# Side-chain swaps in a minibinder against a Bacteroidota CIA30 domain protein

The target is an NADH:ubiquinone oxidoreductase intermediate-associated protein 30 (CIA30) domain-containing protein from Bacteroidota.

Target sequence: MTIPVFLLAFLFPQATPPLSYDFGAAAGSDWRVIVDGVMGGLSSGKVELLDNSMVFTGSISLDNNGGFSSLRAPFGKYDLTQSRSVELRYRSTGGEFTFMMEKDRRFWIPYFALSLPDTGAEWVTLQVDLDTFDIRRLGEKTGATMEAKDLDDIIRIGFMKLDKKEGPFMLEVDYLTFME

Starting binder sequence: MSEELRKELEEVAKEFKKAGHPILAENALGYFDELEDEDDKKSFVEEVKKFRGKDPKKLKKFFDNMLQFGFQD

Predicted starting complex, target first:
């Protein structure tokens, strides 16, 4: 008895593809801007999808105890267990961004962070090992970094403008790809 | 019980208001009200209570993180 190849594929679990975002027409429409307006702040943010990128623009104001803007994926499960590194192609102005990964909705639980230097609007391709992400709690580095055990706990990722530099900012992301 | 936990948090919020942090005190109560799980509510109140009488810089940092990460969809 012979089983056709396409039927055999349905009998076996398919490997989960690595997490990847080719921003623009293919990805990014469910990412949302969250700003300090929920606490009375005056910072702004806007997301726009171009054909081949996602553009996050806005302005930071420290007035009214504000000082942040962010662009965040929806809450979900972001399985990184088959990944060792992440590659990000981006350009930015207006200061430093933080790429953030969260493991818990409770903000007093530690999270993982990578600083993204200002590129002066030049495109850069940044590739880093996941175990170089800082573990931070309540905004402070703990001195530890992300470990293999953390890779199946991620529930949200995003780009944060938290550097306390007032004024206009821009972040444009071509792609974000987690790799073996 | 949620009502008892909320009253406990209200007493701490009064202390924060007196210390010059009325907006942060209000946002702590608002964040509590968004929590659905009773254990999460209890954990939050216990975390907030750790900042009673603390250095204003540490208190501000805690509330900055609450505002930056605590109010999410």

All structures and effects described here come from computational prediction, and none is measured.

## Glycine 70 to methionine, phenylalanine 71 to arginine, glutamine 72 to serine

The first mutant changes binder glycine 70 to methionine, phenylalanine 71 to arginine and glutamine 72 to serine. Predicted affinity decreases. In the starting design, Gly70 at the end of helix 4 grazes target Phe107. In the following loop, Phe71 brushes target Ile34 and Val38, and Gln72 hydrogen-bonds to target Arg156.

The mutant cannot be placed reliably on the target. Added bulk at 70, a charge near hydrophobic residues at 71 or a shorter reach at 72 could each be responsible. The starting design remains the running best.

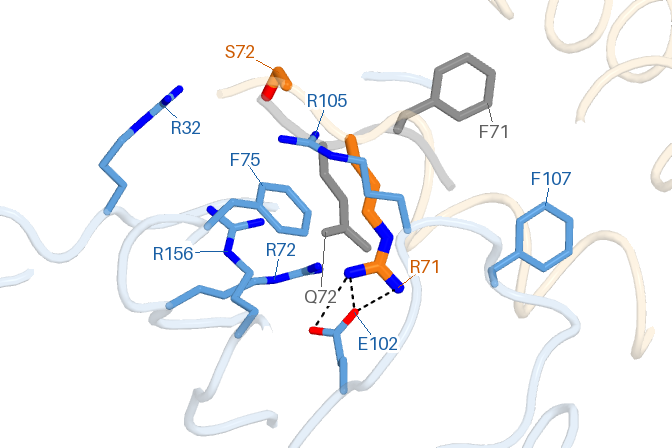
Glutamine 72 to serine and phenylalanine 71 to arginine, with old side chains in gray, new ones in orange and target residues, including Arg72, Phe107 and Arg156, in blue. Dashes in these pictures mark polar contacts in a single prediction; the discussion ignores those that don't recur across predictions.

## Phenylalanine 62 to tyrosine

Swapping phenylalanine 62 to tyrosine, in binder helix 4, makes predicted affinity much lower. Phe62 rests against target Phe107 and Leu138, while the mutant has no dependable binding pose. Tyrosine adds only a hydroxyl, but that group needs room and a hydrogen-bond partner, and this hydrophobic site may offer neither. Phe62 stays.

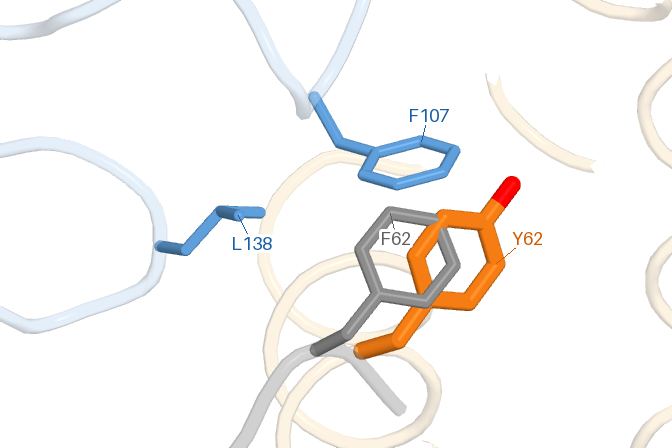
Phenylalanine 62 to tyrosine, with target Phe107 and Leu138.

## Phenylalanine 51 to glutamine

With phenylalanine 51 changed to glutamine in helix 3, predicted affinity increases. Phe51 only skims target Leu138, and Gln51 makes no lasting contact with the target, so the contacts do not explain the gain. A polar side chain may simply suit this peripheral position better. The mutant becomes the running best.

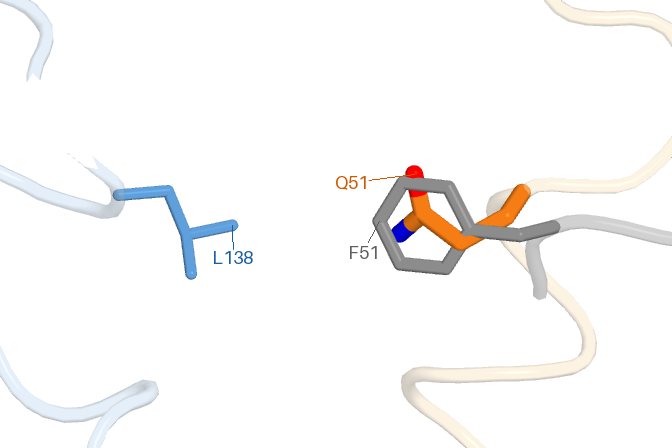
Phenylalanine 51 to glutamine, with target Leu138.

## Phenylalanine 44 to tyrosine

Changing phenylalanine 44 to tyrosine, also in helix 3, leaves predicted affinity about the same. Both rings lie against target Phe107 and Trp108. The aromatic packing survives, and this position apparently has room for a hydroxyl that position 62 does not tolerate. The running best keeps Phe44.

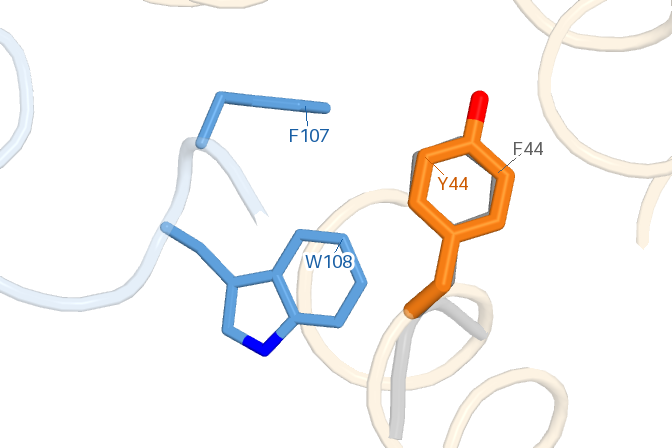
Phenylalanine 44 to tyrosine, with target Phe107 and Trp108.

## Glutamate 47 to tyrosine

The swap of glutamate 47 to tyrosine sharply decreases predicted affinity. From helix 3, Glu47 lies against target Trp108 and forms a salt bridge with target Arg137. No reliable pose emerges for the mutant. A neutral ring cannot replace the charge pairing, and its bulk may also fit poorly beside the tryptophan. Glu47 is retained.

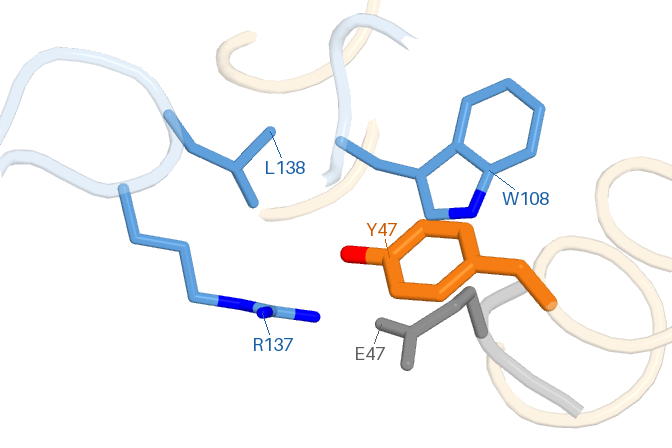
Glutamate 47 to tyrosine, with target Trp108, Arg137 and Leu138.

## Serine 43 to glutamate

Predicted affinity is higher when serine 43, in helix 3, changes to glutamate. Ser43 touches target Trp108 and hydrogen-bonds to it. Glu43 preserves both interactions and adds a salt bridge to target Arg106, which already pairs with binder Asp40. The longer, acidic side chain probably helps by reaching a positive charge without giving up what serine provides. Glu43 joins Gln51 in the running best.

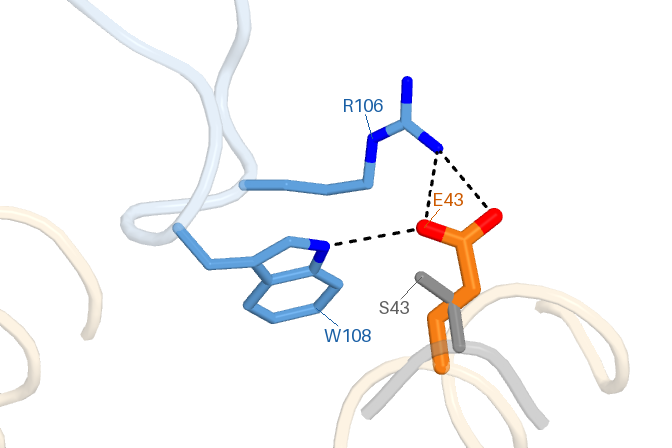
Serine 43 to glutamate, with target Arg106 and Trp108.

## Phenylalanine 44 to histidine, glutamate 47 to tyrosine, phenylalanine 69 to leucine

This mutant combines phenylalanine 44 to histidine, glutamate 47 to tyrosine and phenylalanine 69 to leucine. Its predicted affinity is far lower. Beforehand, Phe44 and Glu47 flank target Trp108, and Phe69 in helix 4 nestles among target Met100, Phe107, Tyr111 and Met160. Afterward, the binder's placement is uncertain.

Histidine is more polar than phenylalanine, and leucine offers less surface, so either could weaken packing. However, Tyr47 alone already causes a large predicted loss, so the other swaps cannot be judged here. None is carried forward.

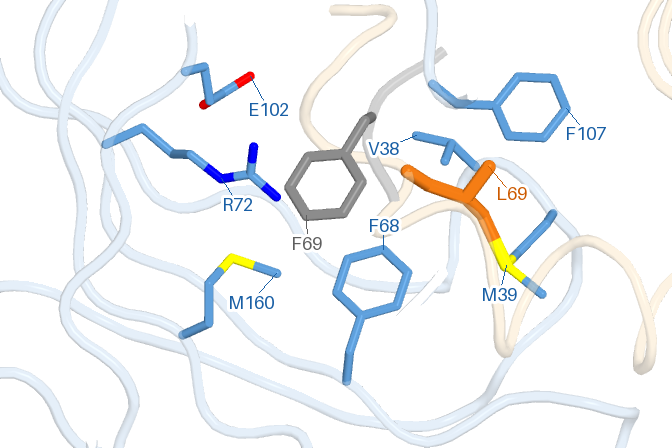
Phenylalanine 69 to leucine, with target residues including Phe68, Phe107 and Met160.

## Isoleucine 23 to histidine, tyrosine 31 to glutamine, lysine 58 to arginine

Changing isoleucine 23 to histidine, tyrosine 31 to glutamine and lysine 58 to arginine greatly decreases predicted affinity. In helix 2, Tyr31 presses against target Phe107 and Trp108, whereas Gln31 only grazes Phe107. Position 23, in the same helix, loses a faint contact with target Asn65. Neither residue at 58, in helix 4, engages the target consistently.

New contacts from binder Asp64 to target Met39 and binder Gln72 to target Ile34 do not compensate. Loss of the ring at 31 is the likeliest cause, although no single swap isolates it. The running best is unchanged.

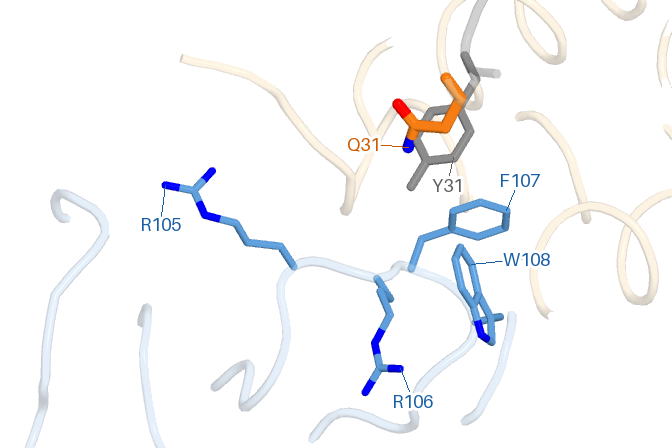
Tyrosine 31 to glutamine, with target Arg105, Arg106, Phe107 and Trp108.

## Lysine 60 to glutamine, asparagine 65 to serine, glutamine 68 to phenylalanine

Helix 4 now takes lysine 60 to glutamine, asparagine 65 to serine and glutamine 68 to phenylalanine, and predicted affinity increases. Lys60 sits close to the like charge of target Lys164. Neutral Gln60 lightly touches that lysine and target Asn65. Binder Ser65 keeps the asparagine's contact with target Leu138 but lacks its hydrogen bonds to the backbone of Leu138 and Gly139.

Binder Phe68, like the glutamine before it, lies against target Phe68 and Leu162 and hydrogen-bonds through its backbone to target Arg72. Next door, binder Phe69 loses contact with target Met160. Less charge repulsion and a more hydrophobic side chain at 68 are plausible benefits, but their shares cannot be separated. All three swaps enter the running best.

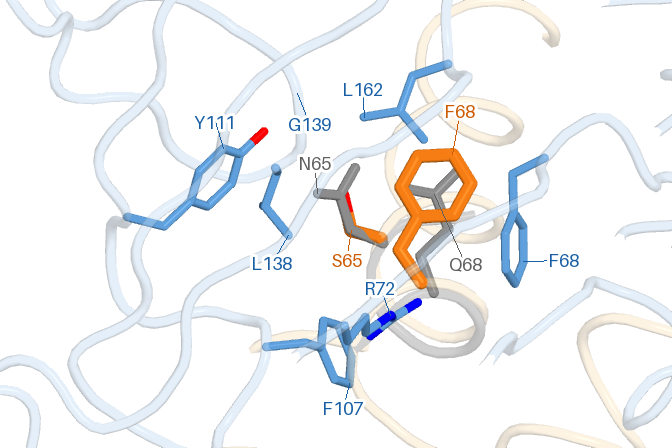
Glutamine 68 to phenylalanine and asparagine 65 to serine, with target residues including Phe68, Arg72, Leu138, Gly139 and Leu162.

## Glutamine 72 to asparagine

Predicted affinity is essentially unchanged by glutamine 72 to asparagine, in the binder's terminal loop. In the running best, Gln72 hydrogen-bonds to target Arg72 and Arg156 and leans on target Phe75. The shorter Asn72 retains only the bond to Arg156, which suggests that the other contacts add little. Gln72 stays.

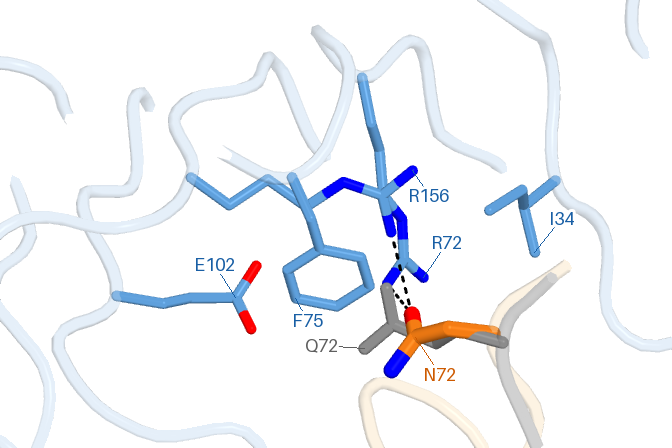
Glutamine 72 to asparagine, with target residues including Arg72, Phe75 and Arg156.

## Lysine 61 to tyrosine

The mutant with lysine 61 changed to tyrosine, in helix 4, has lower predicted affinity. Both side chains lie against target Glu140, and binder Lys58 also meets that glutamate in the mutant. Lys61 shows no salt bridge in the running best, though it forms one with Glu140 in the starting design. Losing a positive charge beside this acidic residue is therefore a reasonable explanation. Lys61 is kept.

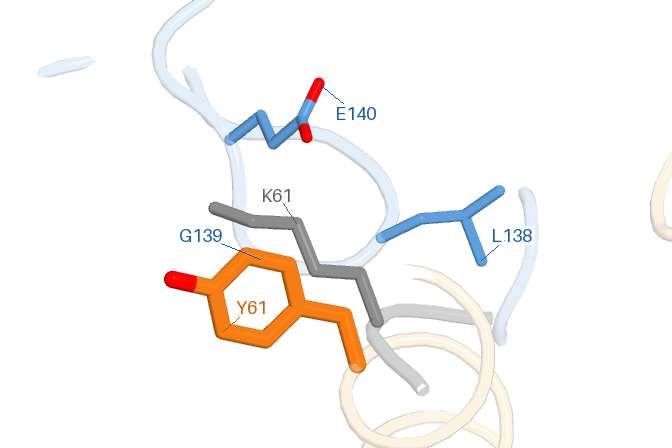
Lysine 61 to tyrosine, with target Leu138, Gly139 and Glu140.

## Glutamate 47 to tyrosine, with Glu43, Gln60, Ser65 and Phe68 in place

When glutamate 47 to tyrosine is made in the current running best, predicted affinity again decreases steeply. Glu47 still touches target Trp108 and pairs with Arg137. The mutant adopts a different pose, in which Tyr47 has no stable target contact. Gains elsewhere do not rescue this swap, suggesting that the glutamate helps set the binder's position. It stays.

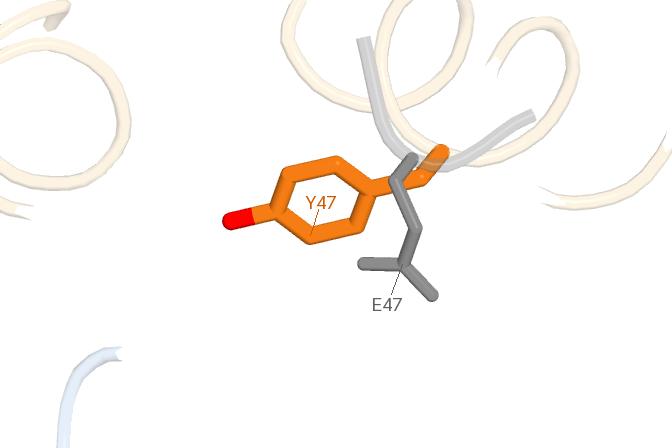
Glutamate 47 to tyrosine, with the old binder laid onto the new pose and no target residue near enough to draw.

## Phenylalanine 62 to leucine

Changing phenylalanine 62 to leucine gives a much lower predicted affinity. Phe62 spans target Phe107 and Leu138, but Leu62 reaches only Phe107. Other contacts appear: binder Gln60 hydrogen-bonds to the backbone of target Asn65, binder Phe63 meets target Met39, and binder Ser65 meets target Phe107. They do not offset the loss.

Together with the tyrosine mutant, this suggests a closely fitted site, for which leucine is too small and tyrosine too long or polar. The running best retains Phe62.

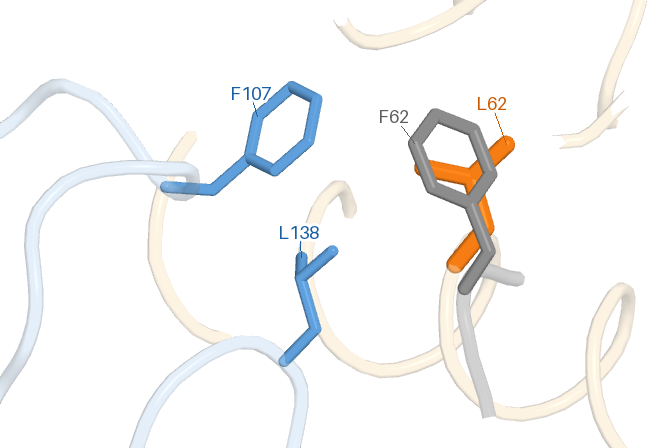
Phenylalanine 62 to leucine, with target Phe107 and Leu138.

## Phenylalanine 63 to tyrosine

Swapping phenylalanine 63 to tyrosine, in helix 4, increases predicted affinity. Phe63 rests on target Asn65, and Tyr63 reaches Met39 as well. Binder Gln60 gains a hydrogen bond to target Asn65, binder Ser65 touches target Phe107, and binder Leu67 touches target Asp36.

The hydroxyl makes no evident hydrogen bond to the target, so the gain may come from a slightly better seating of the helix. Beside an asparagine, a polar ring tip is probably easier to accommodate than at position 62. Tyr63 is carried forward.

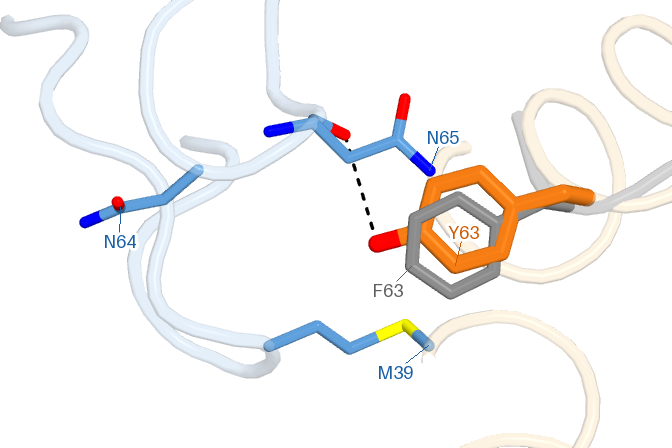
Phenylalanine 63 to tyrosine, with target Met39, Asn64 and Asn65.

## Asparagine 27 to alanine

With asparagine 27 changed to alanine in helix 2, predicted affinity is higher. Both residues touch target Met39. Binder Tyr63 loses its contact with Met39, and binder Leu67 its contact with target Asp36, so added contacts do not account for the result. Alanine favors helices and offers the methionine a nonpolar surface, and either property may help. This mutant becomes the running best.

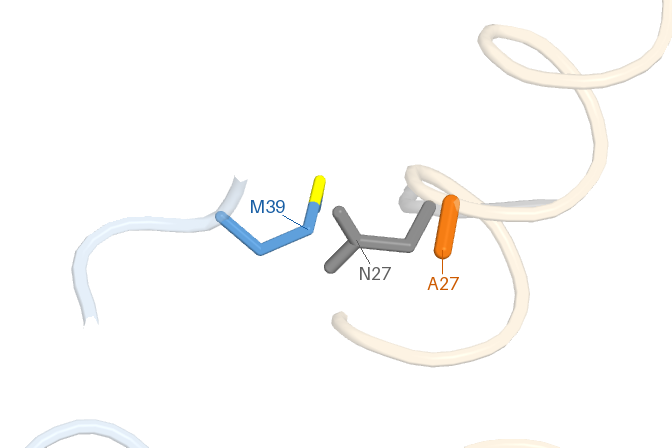
Asparagine 27 to alanine, with target Met39.

## Lysine 61 to arginine

Lysine 61 to arginine makes little difference to predicted affinity. In this background, both side chains lie against target Glu140 and form a salt bridge with it. Set beside the tyrosine mutant, this suggests that positive charge matters more here than exact shape. Lys61 remains.

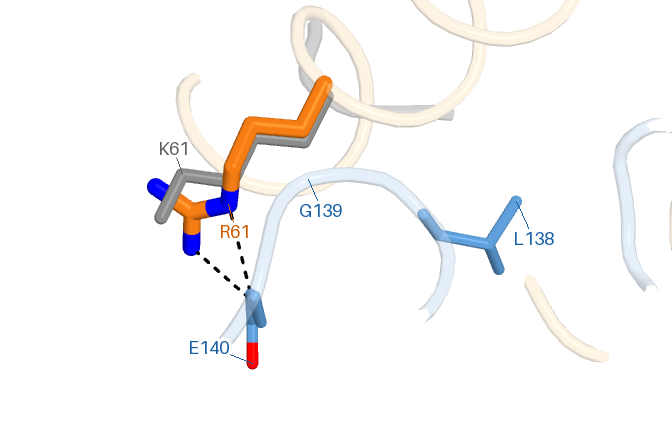
Lysine 61 to arginine, with target Leu138, Gly139 and Glu140.

## The resulting design

The best design carries asparagine 27 to alanine, serine 43 to glutamate, phenylalanine 51 to glutamine, lysine 60 to glutamine, phenylalanine 63 to tyrosine, asparagine 65 to serine and glutamine 68 to phenylalanine. Its predicted affinity is far higher than that of the starting design, and its interface is modelled with confidence.

Final binder sequence: MSEELRKELEEVAKEFKKAGHPILAEAALGYFDELEDEDDKKEFVEEVKKQRGKDPKKLQKFYDSMLFFGFQD

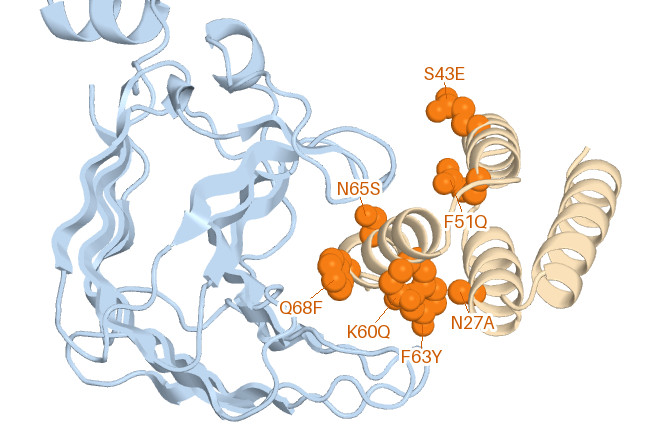
The final complex, with the target in pale blue, the binder in pale orange and side chains that differ from the start as orange spheres.

## What this target wants from a binder

The predictions favor a hydrophobic center built around target Phe107 and Trp108. Binder Tyr31 and Phe44 meet both rings, Met66 meets Phe107, and Phe62 bridges Phe107 and Leu138. Position 62 prefers phenylalanine, while 44 also accepts tyrosine. Binder Phe68 extends the packing to target Phe68, Met160 and Leu162, and Phe69 to Met100 and Tyr111. The evidence for rings at 31, 68 and 69 comes only from combined swaps and modelled contacts.

Around this center, the predictions favor complementary charges: acidic binder residues at 40 and 43 for target Arg106, at 47 for Arg137 and at 64 for Lys164, with lysine or arginine at 61 for Glu140. At the edges, they favor alanine at 27 against target Met39, tyrosine at 63 beside target Asn65, glutamine at 51 and either amide side chain at 72 near target Arg156.

The swaps they most clearly disfavor are tyrosine or leucine at 62 and tyrosine in place of the charges at 47 and 61. A positive charge at 60, near target Lys164, is probably also best avoided.